The target is FlgA, the flagella basal body P-ring formation protein, from Sphingomonadales.

Here is the target sequence: MGVLFALALLGAGPAAPAEDVQVAVLAHPVEKGTRLERSDFESEARAPAAARGTLSAEDAAGMEAARNLTAGMTVRRSDLMKPQLVKRGEPVTVRIVSGALVITASGRALNGGGQGEMVRVVTNATNRTLDGTIEGSGAVRIAAP

And here is our starting minibinder: SEEEERKRAVNVVGLIYMEVLKEYRRNGGKLSRAYLRKAVRVMRAFLKDYPDVLAYLEGDDDQ

Backbone model:
């Protein structure tokens, strides 16, 4: 009964990985704040463990990079943020709507943000600050209480 | 702060007032009753929590 018999059984290698999956990876670097498109991705085979929690090109498209991203990386939800629809200093249109009453004013955003986020605006007509909610690109709504 | 919220509500009412004046001038010095009623309702809604400001706007202090 030799020690060599036991060592031969211990030398068995790991199971071969035969189940690589196709995942989306970035085809090029993406700077923080850049809106992602489906065309920014290509498909690559990765081990299932490396694929976990990665987003498809479809799920990432339309979001913005929350940080600088590198070519060849997979993308996770934490790498993305809401599209920025208003930027600090940007001209905006403010709307107050109540039935047939529509009030529209020009102004400038004092902070940036995405859909549904709060924004402070200085209106051109009054030079006063108002608080509103971003409802689209350069578009701010003030809800009647 | 509560003072800042009050100031922002007053600023919205000021913007509404300016728009009402613009509509008045555009219509040759006339406004429909429905338009005025709606504008007043909206301004009062923004000032709901500031009755002192409402009193100034409506002239209640002028006895």
């Amino acid at each position: 009964m030799g020690v060599l018999f036991a060592l031969a059984l211990l030398g068995a290698g790991p199971a071969a990985p035969a189940e690589d999956v196709q995942v989306a990876v970035l085809a090029h670097p993406v700077e923080k704040g850049t809106r992602l498109e489906r065309s920014d991705f290509e498909s690559e085979a990765r081990a299932p463990a490396a694929a976990r929690g990665t987003l498809s090109a479809e799920d990432a498209a339309g979001m913005e990079a929350a940080r600088n991203l590198t070519a060849g990386m997979t993308v996770r939800r934490s790498d993305l943020m809401k599209p920025q629809l208003v930027k600090r200093g940007e001209p905006v249109t403010v709307r107050i709507v109540s039935g047939a009453l529509v009030i529209t004013a020009s102004g400038r955003a004092l902070n940036g943000g995405g859909q549904g986020e709060m924004v402070r605006v200085v209106t051109n007509a009054t030079n006063r600050t108002l608080d509103g909610t971003i409802e689209g690109s350069g578009a701010v709504r003030i809800a009647a209480p | 702060s509560e003072e800042e919220e009050r100031k922002r509500a007053v600023n919205v009412v000021g913007l509404i007032y300016m728009e009402v004046l613009k509509e008045y001038r555009r219509n040759g010095g006339k406004l429909s009753r429905a338009y005025l009623r709606k504008a007043v309702r909206v301004m009062r809604a923004f000032l709901k929590d500031y009755p002192d400001v409402l009193a100034y706007l409506e002239g209640d202090d002028d006895q």

The structures and binding effects that follow may be plausible, but all are computed, not measured.

We begin with two mutations in the binder: histidine in place of Arg8, on the first helix, and isoleucine in place of Phe46, on the second. With these, the binder is predicted to hold the target more firmly. Arg8 makes a salt bridge to target Asp131, but sits near the like charge of target Arg120. Histidine gives up both, hydrogen bonding to the Asp131 backbone and resting against target Leu130. Ile46 keeps target Pro145 but lets go of Ile142 and Ala144. We can't divide the credit, and the pair goes forward as our working design.

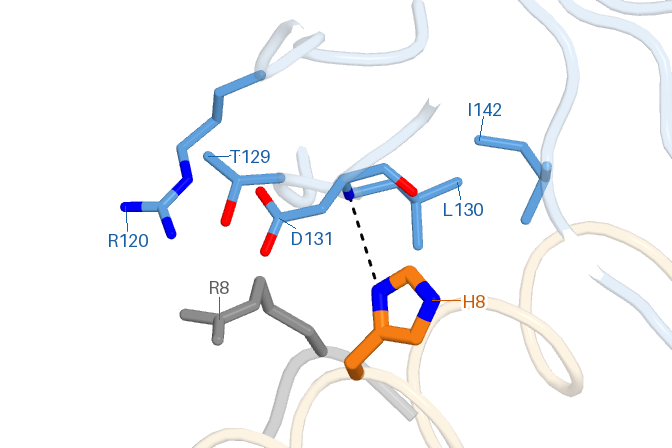
Histidine in place of Arg8, near target Arg120, Leu130 and Asp131, with the old side chain gray, the new one orange and target residues blue. Throughout, dashed lines are the polar contacts of just the one model drawn; the text counts only contacts that most of the models share.

Next come phenylalanine in place of His8 and methionine in place of Lys22. This variant is predicted to lower affinity sharply. It has no reliable placement on the target, so we can reason only from the old contacts. Lys22 merely grazes target Ala125, which makes the loss of histidine's fit at Asp131 the likelier cause.

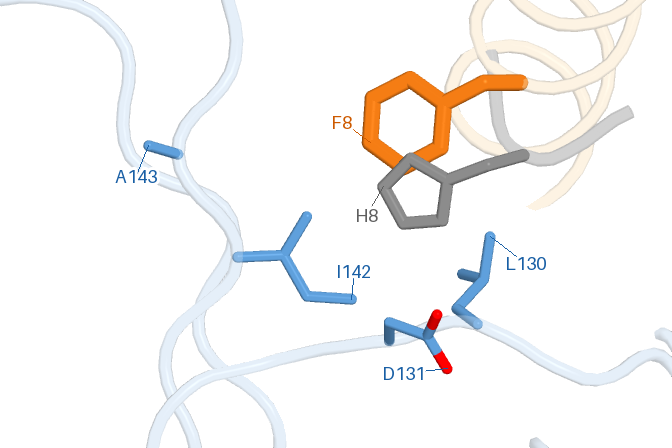
Phenylalanine in place of His8, beside target Leu130, Asp131 and Ile142.

Round three puts phenylalanine in place of Ile16, on the first helix. As a result, computed affinity falls steeply. Ile16 nestles against target Ile96 and Ile103, two hydrophobic strand residues. Phenylalanine is hydrophobic too, yet no convincing complex emerges, so perhaps its broad, rigid ring is the wrong shape.

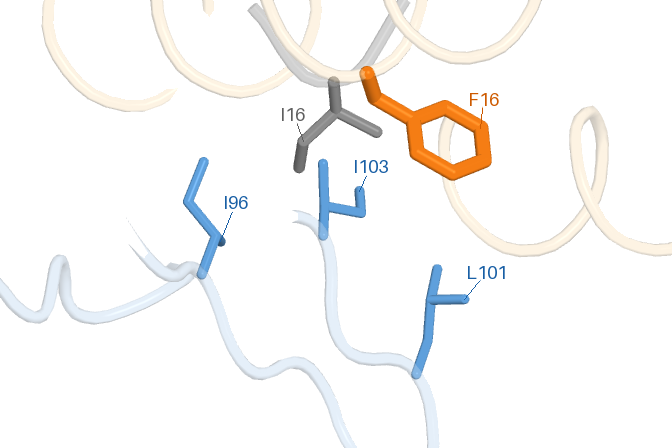
Phenylalanine in place of Ile16, with target Ile96, Leu101 and Ile103.

Now take alanine in place of Val12 and glycine in place of Ala45. Introduced together, they leave predicted affinity badly compromised. Val12 presses on target Leu130 and Ile142, and Ala45 on target Pro145, whereas their smaller replacements hardly reach the surface. Lost hydrophobic packing probably explains it, and glycine may also loosen the second helix.

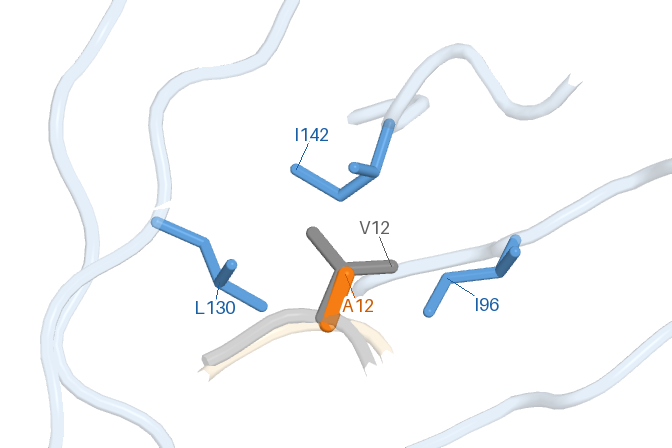
Alanine in place of Val12, facing target Ile96, Leu130 and Ile142.

For the binder carrying leucine in place of His8, tryptophan in place of Asn11 and methionine in place of Glu19, modelled association is strongly disfavored relative to the working design. His8 and Asn11 hydrogen bond to the target backbone at Asp131 and Thr129, while Glu19 lies against target Ile103 and Ala105. The new contacts are uncertain, but greasy side chains plausibly make poor partners for that polar backbone.

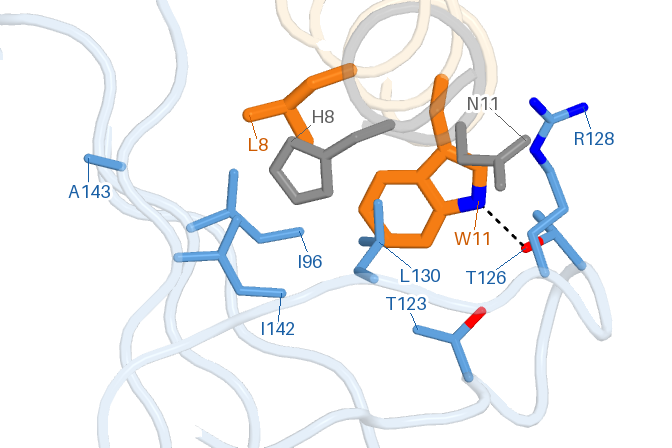
Leucine in place of His8 and tryptophan in place of Asn11, near target Arg128, Leu130 and Ile142.

In round six we have arginine in place of Val42. Against the working design, expected affinity decreases greatly. Valine sits on target Ser98 and Leu101, and the arginine variant finds no dependable binding position. A long, charged side chain may be hard to bury here.

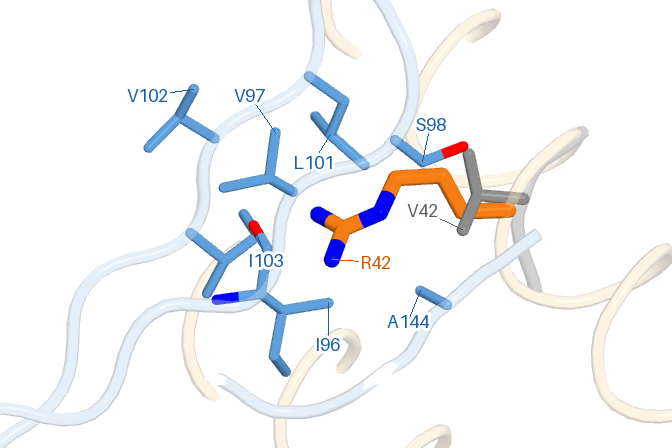
Arginine in place of Val42, laid onto the earlier design's pose, with target Ile96, Ser98 and Leu101.

With glutamate in place of His8 and arginine in place of Lys38, the binder is predicted to hold the target far less firmly. Again the bound arrangement is unclear. Glutamate would bring negative charge toward target Asp131, and arginine might disturb the contact Lys38 makes with target Leu101. Either could contribute.

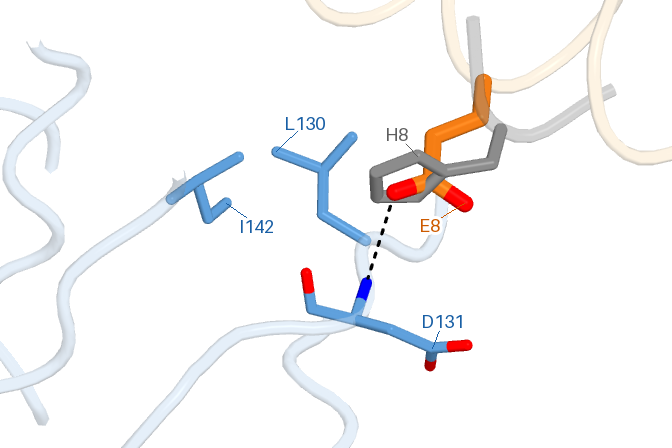
Glutamate in place of His8, beside target Leu130, Asp131 and Ile142.

Round eight, leucine in place of Val42, is predicted to enhance affinity. Leucine keeps target Ser98 and trades Leu101 for Pro145. Its extra reach seems to help, even though binder Asn11 slips off target Leu130 and binder Leu15 off target Ile96. Leu42 joins His8 and Ile46 in the working design.

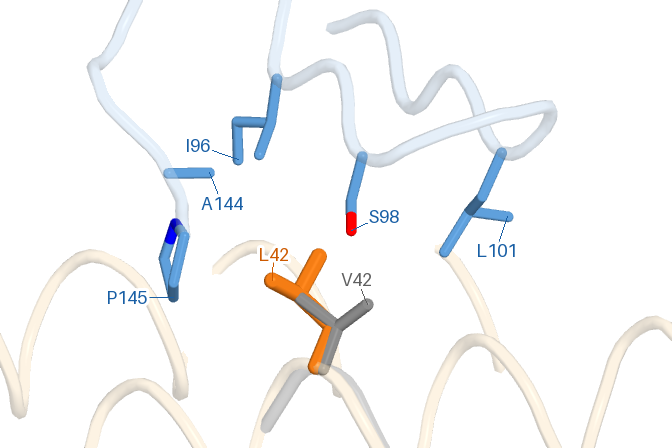
Leucine in place of Val42, among target Ser98, Leu101 and Pro145.

Now consider proline in place of Leu15, glutamate in place of Leu42 and arginine in place of Ala45. As a result of these, computed affinity drops a long way. Leu15 covers target Ala105, Thr123 and Thr126, and the other two meet target Pro145. We have no trustworthy complex, but proline probably distorts the first helix, while the second gains charges where it had nonpolar contacts.

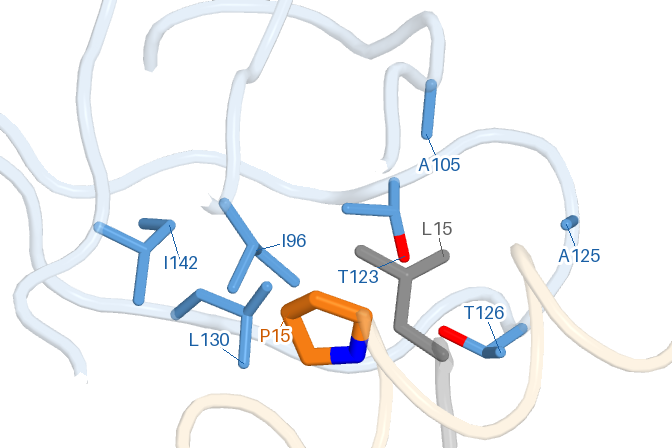
Proline in place of Leu15, laid onto the earlier design's pose, with target Ala105, Thr123 and Thr126.

Introduced into the binder, tyrosine in place of Asn11 and leucine in place of Lys38 give a much poorer predicted affinity. Asn11 leans on target Arg128 and bonds to the Thr129 backbone, and Lys38 touches target Leu101. Where the replacements settle is unresolved, though a bulky tyrosine seems unlikely to reproduce asparagine's short-reach hydrogen bond.

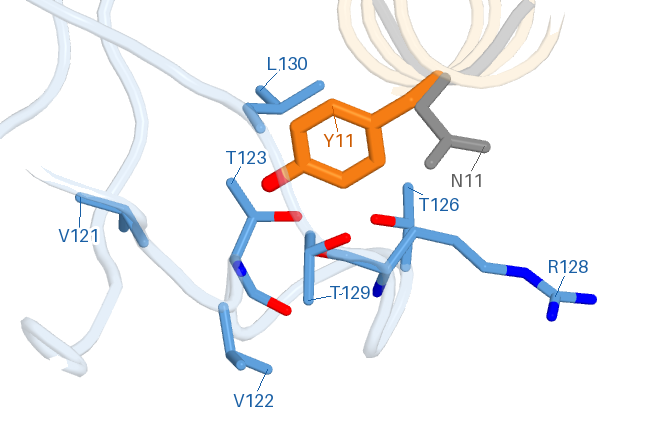
Tyrosine in place of Asn11, laid onto the earlier design's pose, with target Arg128, Thr129 and Leu130.

Round eleven combines glutamate in place of His8, alanine in place of Glu19 and valine in place of Leu42. For this binder, modelled association is heavily disfavored. Glu8 keeps the backbone bond to target Asp131, but sits close to that residue's negative charge. Ala19 loses target Ala105, and Val42 swaps target Pro145 for Leu101. Repulsion and lost packing may together outweigh the contacts that binder Asn11 and Leu15 pick up.

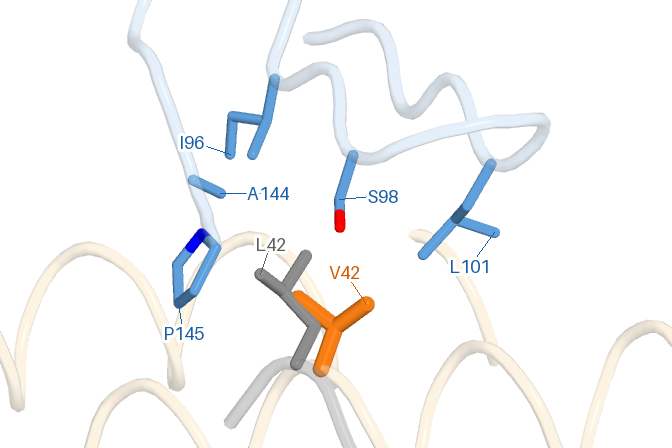
Valine in place of Leu42, near target Ser98, Leu101 and Pro145.

Following glutamine in place of His8 and glutamate in place of Asn11, expected affinity falls far below that of the working design. Glutamine preserves histidine's contacts. Glu11, though it lies against the positive target Arg128, loses the bond to the Thr129 backbone, and binder Val12 shifts from target Leu130 and Ile142 to Ile96. That points toward position 11, without isolating it.

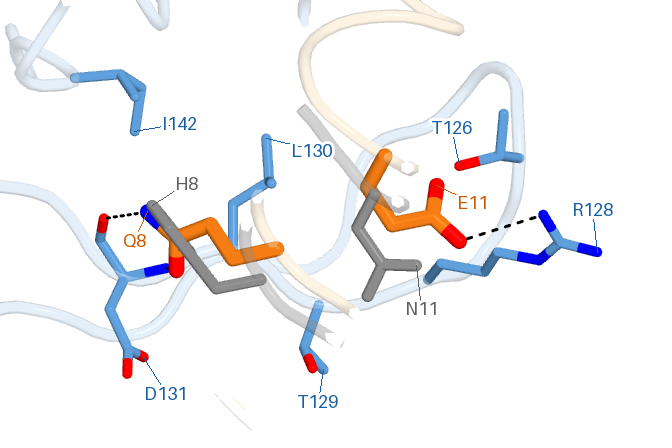
Glutamate in place of Asn11 and glutamine in place of His8, along target Arg128, Thr129, Leu130 and Asp131.

With serine in place of Ile46, the binder is predicted to grip much less firmly. The small, polar serine only brushes target Pro145. The first helix suffers too: Val12 loses target Leu130 and Ile142, and Ile16 loses target Ile96. So bulk at position 46 may help seat both helices.

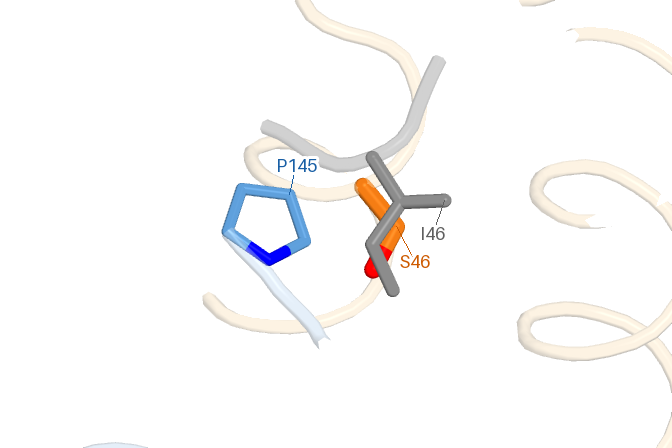
Serine in place of Ile46, next to target Pro145.

Round fourteen, arginine in place of Glu19, is predicted to roughly preserve affinity. Arginine still lies on target Ile103, and exchanges the Ala105 contact for a hydrogen bond to the target's Thr104 backbone. The sign of the charge apparently matters little here. The working design keeps Glu19.

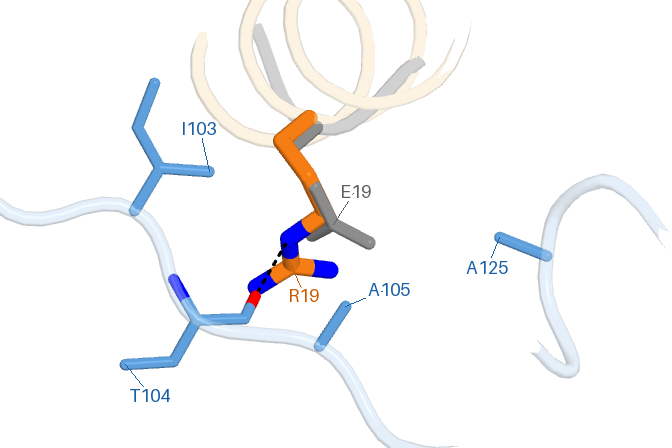
Arginine in place of Glu19, with target Ile103, Thr104 and Ala105.

Then we put alanine in place of Glu4, early in the first helix, and computed affinity holds. Glutamate scarcely meets target Arg120, and alanine makes no lasting contact, so there seems little to lose. The working design is unchanged.

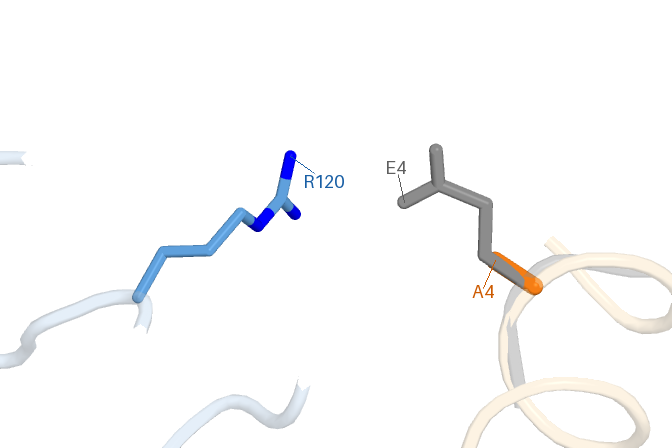
Alanine in place of Glu4, with target Arg120.

Round sixteen brings glutamine in place of His8, serine in place of Gly14 and tyrosine in place of Ile46. Together they give an improved predicted affinity. Gln8 retains histidine's contacts. Where Gly14 only skims target Thr126, serine hydrogen bonds to target Arg128. Tyr46 spreads across target Ile96, Ala144 and Pro145 and bonds to the Ala143 backbone, as suits a ring tipped with a hydroxyl. The new contacts at 14 and 46 are plausible causes, though neither is tested alone. All three mutations enter the working design.

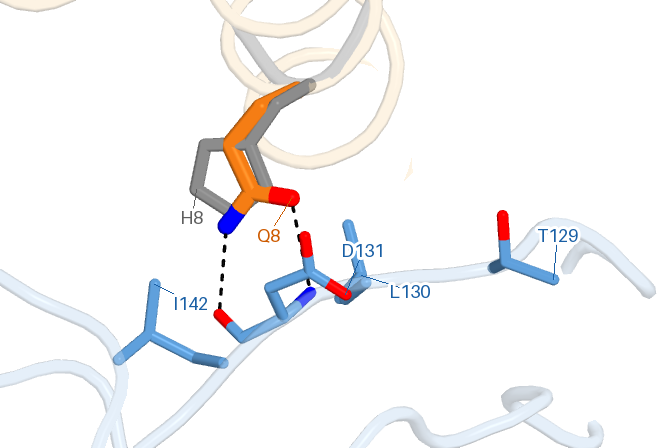
Glutamine in place of His8, beside target Thr129, Leu130 and Asp131.

For the binder carrying arginine in place of Tyr35 and valine in place of Leu42, modelled association is on par with the working design. Position 35 trades packing against target Leu101 for a hydrogen bond to the Val102 backbone. Val42 loses target Pro145, while binder Lys38 gains target Ala100 and binder Val12 gains target Ile96. These exchanges may balance, and neither mutation is kept.

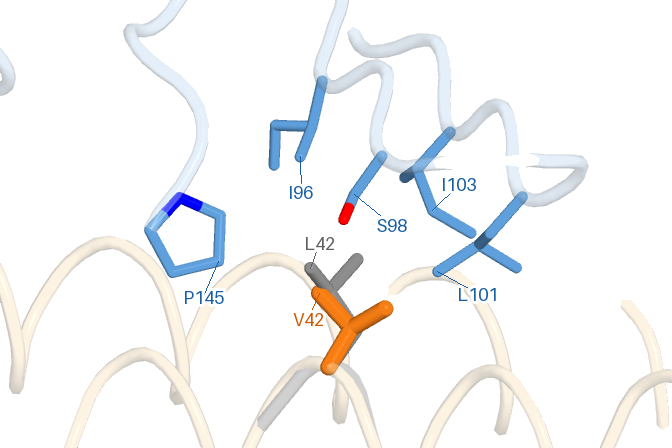
Valine in place of Leu42, with target Ser98, Leu101 and Pro145.

And what about valine in place of Leu42 by itself? Predicted affinity is about maintained. Valine holds target Ser98 and Leu101 but misses Pro145. Recall that leucine comes out ahead in round eight; perhaps its reach matters less now that binder Tyr46 covers that part of the target. Leu42 stays.

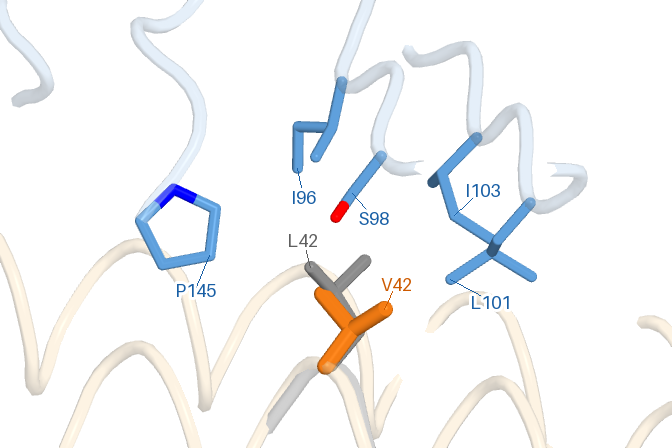
Valine in place of Leu42, among target Ile96, Ser98, Leu101 and Pro145.

So our best design is the one from round sixteen, which differs from the start by Gln8, Ser14, Leu42 and Tyr46. It is predicted to bind far better than the starting binder, through a confidently modelled interface.

Here is its sequence: SEEEERKQAVNVVSLIYMEVLKEYRRNGGKLSRAYLRKAVRLMRAYLKDYPDVLAYLEGDDDQ

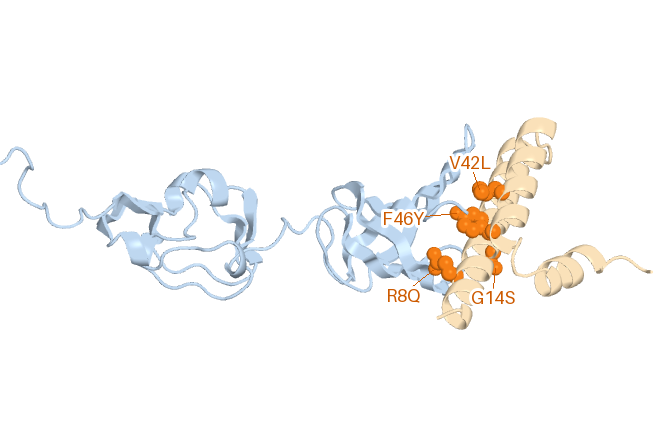
The whole final complex, with the target pale blue, the binder pale orange and the side chains that differ from the start as orange spheres.

What, then, does this target want? The predictions favor a hydrophobic center bordered by hydrogen bonds. On the binder's first helix, aliphatic Val12, Leu15 and Ile16 cover the target's Ile96, Ile103, Ala105, Leu130 and Ile142. Beside them, the favored residues are polar and neutral: glutamine or histidine at 8 and asparagine at 11 for the target's strand backbone, and possibly serine at 14 for target Arg128. On the second helix, the predictions favor leucine or, depending on its neighbors, valine at 42, alanine at 45, and a substantial side chain at 46, with tyrosine in the best design. Binder positions 4, 19 and perhaps 35 allow some freedom.

The predictions argue against phenylalanine at 16, arginine at 42 and serine at 46, each tested alone. More tentatively, because those mutations come in combinations, they argue against acidic or bulky hydrophobic residues at 8 and 11, shrinking Val12, and putting proline or glycine into the helices where they pack against the target.